Engineer: How can a nanobody grip a surface that mixes greasy side chains with acidic ones and exposed backbone? That is the problem at this site on a DUF306 domain-containing protein from Stenotrophomonas.

Target: MVLTGCGYKTETGTGLLTEFEYLGCAGDWNETIYDPEVTVSGTPGAATFLVRNPAGCGYDQGSNGKARVDGNTLKLDYTLSSSGGDMAACICEYRARFLISGLPADVTKVRVNGDKARLKGDLIRTSEAPPR

Starting binder: QVQLVESGGGMVQPGGSLRLSCAASGFSVSDAEMSWVRRAPGKGPEWVSTIFPNGGSTSYADSVKGRFTISRDNAKNTLYLQMNSLKPEDTALYYCTAIYWIRIDGGRTPSFYWGQGTQVTVSS

Computed backbone of the complex, before any changes:
Amino acid sequence: MVLTGCGYKTETGTGLLTEFEYLGCAGDWNETIYDPEVTVSGTPGAATFLVRNPAGCGYDQGSNGKARVDGNTLKLDYTLSSSGGDMAACICEYRARFLISGLPADVTKVRVNGDKARLKGDLIRTSEAPPR
Amino acid sequence: QVQLVESGGGMVQPGGSLRLSCAASGFSVSDAEMSWVRRAPGKGPEWVSTIFPNGGSTSYADSVKGRFTISRDNAKNTLYLQMNSLKPEDTALYYCTAIYWIRIDGGRTPSFYWGQGTQVTVSS
Repeated sequence: MVLTGCGYKTETGTGLLTEFEYLGCAGDWNETIYDPEVTVSGTPGAATFLVRNPAGCGYDQGSNGKARVDGNTLKLDYTLSSSGGDMAACICEYRARFLISGLPADVTKVRVNGDKARLKGDLIRTSEAPPR
Repeated sequence: QVQLVESGGGMVQPGGSLRLSCAASGFSVSDAEMSWVRRAPGKGPEWVSTIFPNGGSTSYADSVKGRFTISRDNAKNTLYLQMNSLKPEDTALYYCTAIYWIRIDGGRTPSFYWGQGTQVTVSS
């Protein structure tokens, strides 16, 4: 896997996570429940997981996207940071895109940066042999 | 009742070190998005570093990366900022801040807290 750019640019790799892109803050979080949300789309072998992640306002960079499967859970992680700009007392809707290849059929849950995420849409999974 | 109390500031020569502490009460630092923010004279607040809840991942402003280390001690419920290789540009009032996540049915909601700040002065 080769990571070729900074955190708010596309990072590429091989294996489960083939591409990561930080998409920035889409505005203030506008829901009463502040759990992360993941929207799944695409095709078998190339499923897009669009992540909405609430965190404090002021982060203008996202990097180090990672994905792994632990039991029936897909764990998506990445790092938010700022180049040193002002921080405000608000919660932003940070967006990131994870391109997932080969998600096992027995995965039923997603976590984002350690927090349980809500699913929008059905998980797009491929058929796989049971874990060895 | 929530409190954040900073300490450890002072006067130091360029190249020196200081460790700031932020004692928290009323919530667990492991459950909060904890940050250091600084305000230099005549300037607005500038983010310095964050340690996130749960897995404890950390991030730093470019201006302090490699020189400052954020950490926490859950047993003492205290956030730290180890500052090395200090420069005159680091002179500021340093605030501890928290976004504390309150658990409710179906999710969580935030509360925001700031400390009173501790002064760091770097001069020859």

Analyst: It has to cover the nonpolar parts while finding partners for any polar groups it buries. Nothing here is measured: structures and outcomes alike are computed predictions. Numbering is sequential along each chain, and each trial is compared with the parent sequence, the best design so far.

Engineer: What happens with S59F, in the binder's CDR2?

Analyst: A large predicted loss. Serine hydrogen-bonds to the backbone of target L80 and rests against target S81. Phenylalanine replaces the hydroxyl with a bulky ring, but the variant has no reliable pose to show what goes amiss.

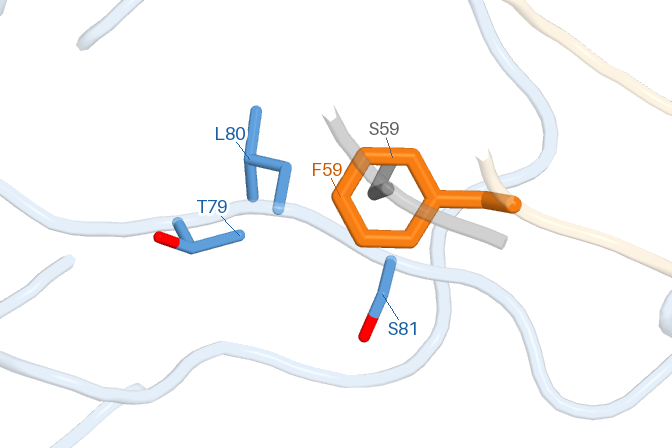
S59F beside target T79, L80 and S81, with the old side chain gray, the new one orange and target residues blue. The close-ups each come from a single predicted structure, whose polar contacts are dashed; the discussion ignores those that don't recur across predictions.

Engineer: And P110L, in CDR3?

Analyst: That also brings a large predicted loss. Proline lies against target Y34 and I91. Leucine is nonpolar too, yet the binder can no longer be placed with confidence, so the cause is unclear.

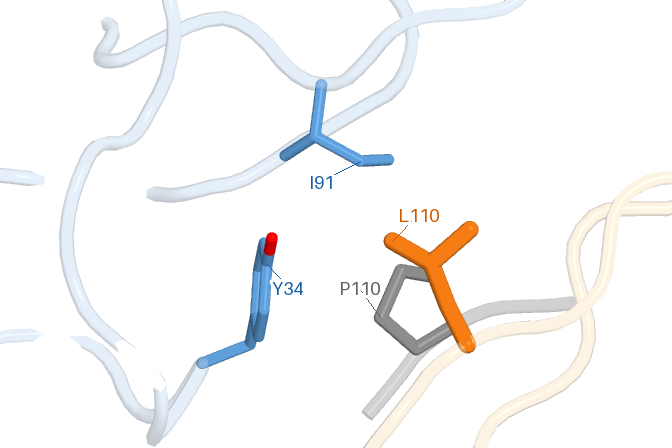
P110L laid onto the earlier design's pose, with target Y34 and I91.

Engineer: What about F112Y, further along that loop?

Analyst: The prediction is essentially unchanged. Either ring covers target A89, C90 and I91, so the hydroxyl seems tolerated without being useful. The binder keeps F112.

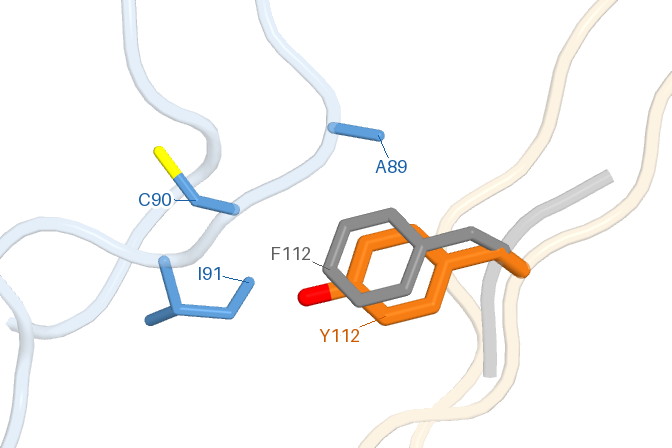
F112Y with target A89, C90 and I91.

Engineer: How does N54R fare in CDR2?

Analyst: It gives a predicted gain and enters the parent sequence. A hydrogen bond to target D115 becomes a salt bridge, and binder W101 picks up contact with target P54. A positive charge plausibly suits the acid, though that may not be the whole reason.

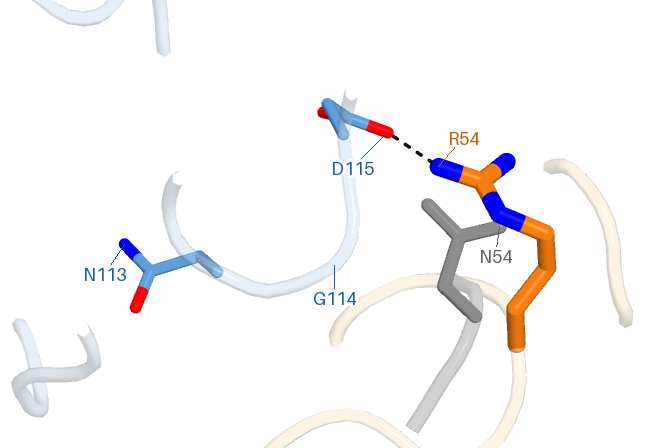
N54R with target N113, G114 and D115.

Engineer: And the nearby swap F52H?

Analyst: The predicted loss is large. Phenylalanine sits against target Y59 and L80, while histidine yields no dependable pose. A smaller, more polar ring probably covers this hydrophobic patch poorly.

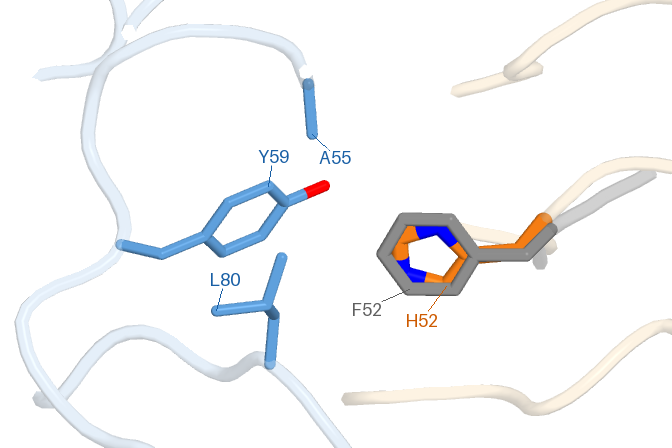
F52H with target A55, Y59 and L80.

Engineer: What does W101F do in CDR3?

Analyst: It comes out about level, so tryptophan stays. The smaller ring still meets target Y34 and I91 but misses target P54. Binder R108 also loses its packing against target Y34 and its salt bridge to target D115, which suggests those contacts are dispensable.

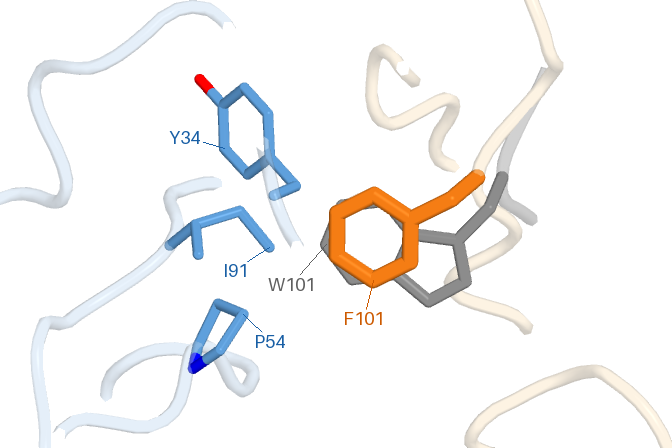
W101F with target Y34, P54 and I91.

Engineer: And its neighbor, I102P?

Analyst: A predicted gain, and it is carried forward. Neither residue steadily touches the target. Binder S59 loses contact with target S81, and binder R108 gives up a hydrogen bond to the target Y34 backbone and its salt bridge to target D115. The contacts don't explain the gain, though proline might stiffen the loop in a useful shape.

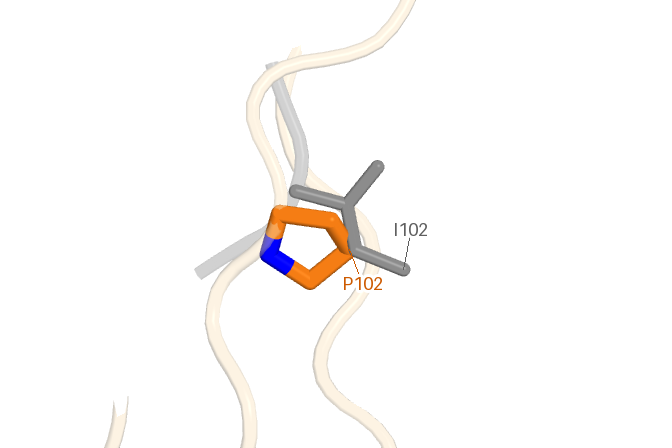
I102P, with no target residue close enough to draw.

Engineer: What comes of E33F, in CDR1?

Analyst: This trial ends in a large predicted loss. Glutamate hydrogen-bonds to target Y59 and the backbone of target G56, and also leans on that tyrosine. Phenylalanine cannot make those bonds, which may be why no convincing pose emerges.

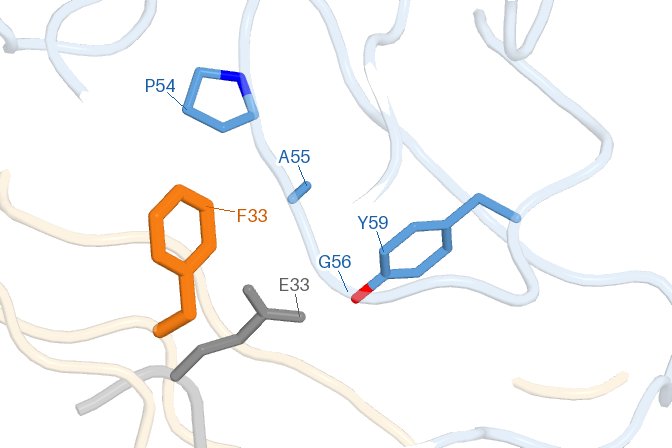
E33F with target P54, A55, G56 and Y59.

Engineer: Back in CDR3, what about P110A?

Analyst: There is no real change, and proline remains. Alanine keeps the contact with target I91 and drops the one with target Y34, so reaching that tyrosine from here appears optional.

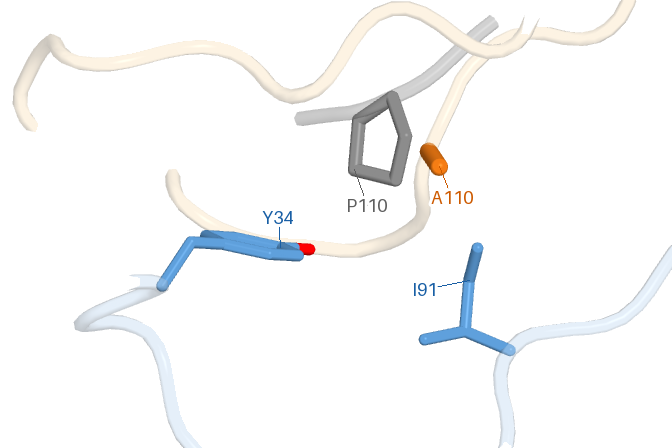
P110A with target Y34 and I91.

Engineer: How do S59Y in CDR2 and G107N in CDR3 do together?

Analyst: The pair produces a predicted loss. The new tyrosine trades serine's bond to the target L80 backbone for bonds to target N113 and the target Y78 backbone, and lies against target T79 and L80. Glycine only grazes target T32, and asparagine has no lasting contact.

Elsewhere, binder F52 reaches target A55, binder P53 meets target Y34, and binder R54 pairs with target D35, while binder P110 leaves target Y34. Added contacts evidently need not mean a better fit, and neither swap can be blamed alone.

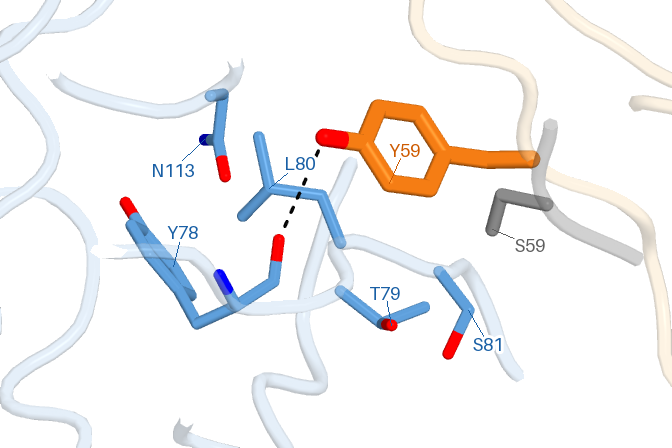
S59Y with target Y78, T79, L80, S81 and N113.

Engineer: What if R54E reverses a charge in CDR2?

Analyst: A large predicted loss follows. The salt bridge to target D115 disappears, and glutamate finds no steady partner. The pose shifts, with binder W47 gaining a backbone hydrogen bond to target G85. Repulsion between the acids is a likely cause.

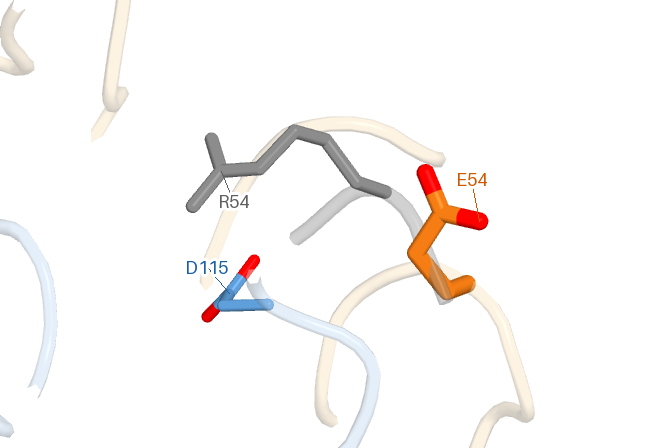
R54E with target D115.

Engineer: And R54Y?

Analyst: It roughly matches the parent sequence. Tyrosine rests against target D115 with no salt bridge, so neutral contact seems adequate.

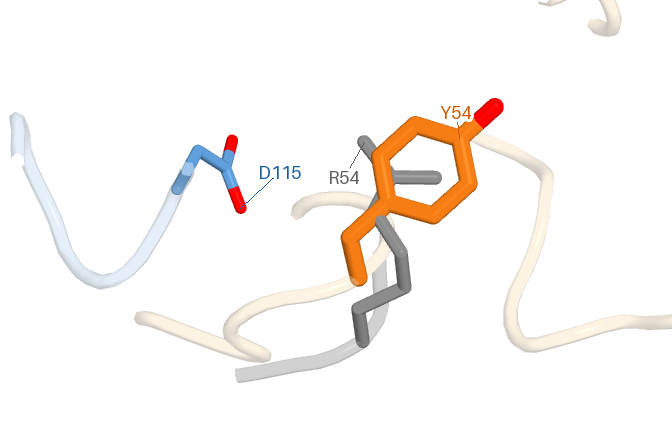
R54Y with target D115.

Engineer: What about R54A?

Analyst: Again the prediction holds steady, and arginine stays. Alanine touches target G114 and D115, and binder S59 regains target S81. The salt bridge therefore looks unnecessary in this parent sequence. Avoiding a negative charge here seems to matter more than supplying a positive one.

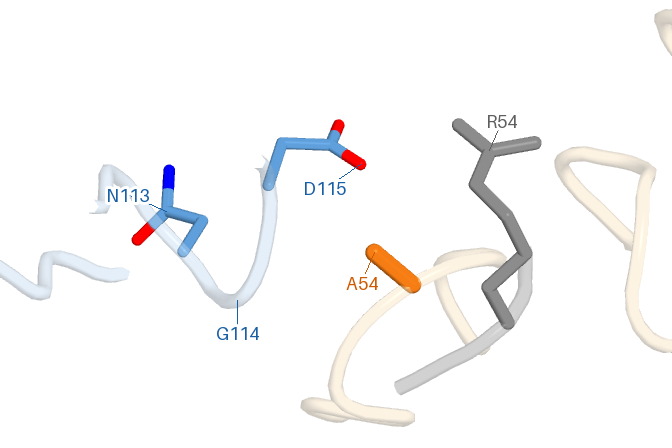
R54A with target N113, G114 and D115.

Engineer: How does T50W turn out, at the start of CDR2?

Analyst: It causes a large predicted loss. Threonine both hydrogen-bonds to and nestles against target Y59. Tryptophan gives no trustworthy pose, probably because it removes the hydroxyl and crowds that ring.

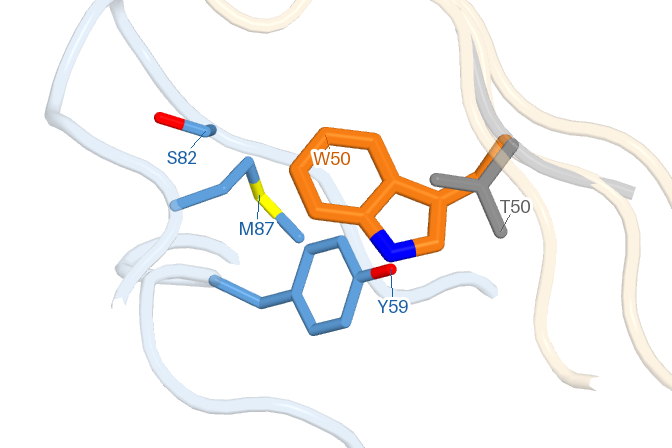
T50W laid onto the earlier design's pose, with target Y59, S82 and M87.

Engineer: And P110Y in CDR3?

Analyst: About even, so it is not adopted. Tyrosine keeps target I91 but not target Y34. Binder F112 loses target C90 and I91, while binder W47 gains a backbone bond to target G85. Since both alanine and tyrosine are tolerated, size alone cannot explain leucine's result, which also comes from an earlier parent sequence.

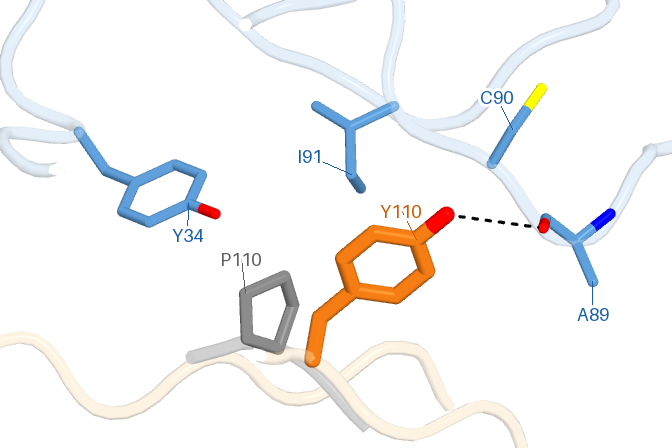
P110Y with target Y34, A89, C90 and I91.

Engineer: What do Y100D and W101M do together in that loop?

Analyst: They bring a predicted gain, and both are kept. Binder position 100 has no steady contact before or after. Methionine, flexible and nonpolar, retains tryptophan's contacts with target Y34, P54 and I91, though not target A55. Binder P102 now meets target Y34, and binder I99 leaves target I91. The loop may settle better, but the credit cannot be assigned to either swap.

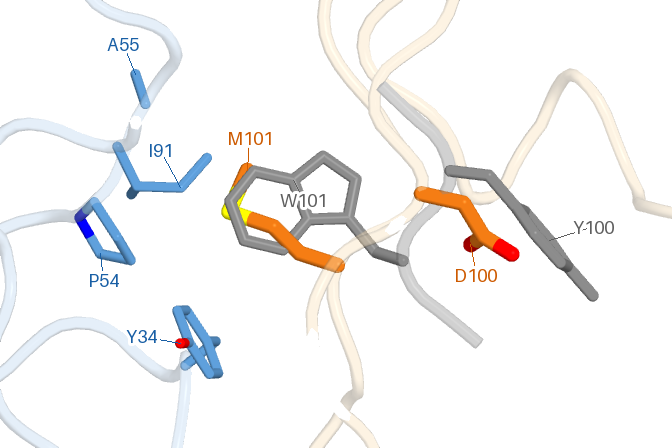
W101M and Y100D with target Y34, P54, A55 and I91.

Engineer: And S57I, in CDR2?

Analyst: That swap is a predicted gain and joins the parent sequence. Serine has no stable contact, whereas isoleucine reaches target D77, T79 and N113. Even polar residues offer carbon surfaces, and covering these plausibly helps. Binder T50 stops packing against target Y59 but keeps its hydrogen bond.

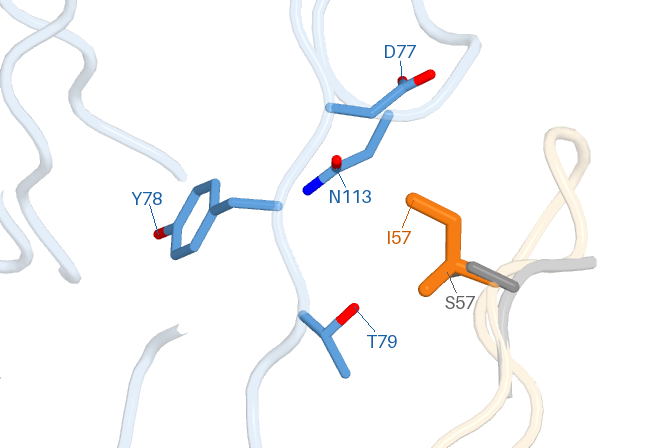
S57I with target D77, Y78, T79 and N113.

Engineer: Which design is best overall?

Analyst: The one carrying N54R, S57I, Y100D, W101M and I102P. It shows a large predicted gain over the start, with a confidently modelled interface.

Final binder: QVQLVESGGGMVQPGGSLRLSCAASGFSVSDAEMSWVRRAPGKGPEWVSTIFPRGGITSYADSVKGRFTISRDNAKNTLYLQMNSLKPEDTALYYCTAIDMPRIDGGRTPSFYWGQGTQVTVSS

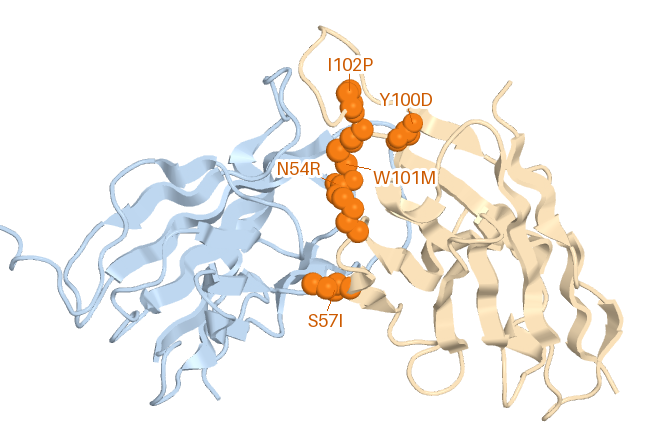
The whole final complex, with the target pale blue, the binder pale orange and side chains that differ from the start as orange spheres.

Engineer: So what does this target want from a binder?

Analyst: The predictions favor a close fit around target Y59 and L80: hydrogen bonding from binder E33, small hydroxyl side chains at binder 50 and 59, and a nonpolar ring at binder 52. The binder's framework W47 also lies there, though no trial tests it. Isoleucine at binder 57 extends the contact to target D77, T79 and N113.

Around target Y34 and I91, they favor nonpolar cover from CDR3: methionine or an aromatic ring at 101, with methionine seen only alongside D100, proline at 102, and phenylalanine or tyrosine at 112. Binder 110 accepts proline, alanine or tyrosine. Target D115 pairs with binder R54 and R103 in the final model, although alanine or tyrosine also serves at 54.

On the binder, the predictions argue against an acid at 54, histidine at 52, leucine at 110, and bulky rings in place of the hydrogen-bonding residues at 33, 50 and 59.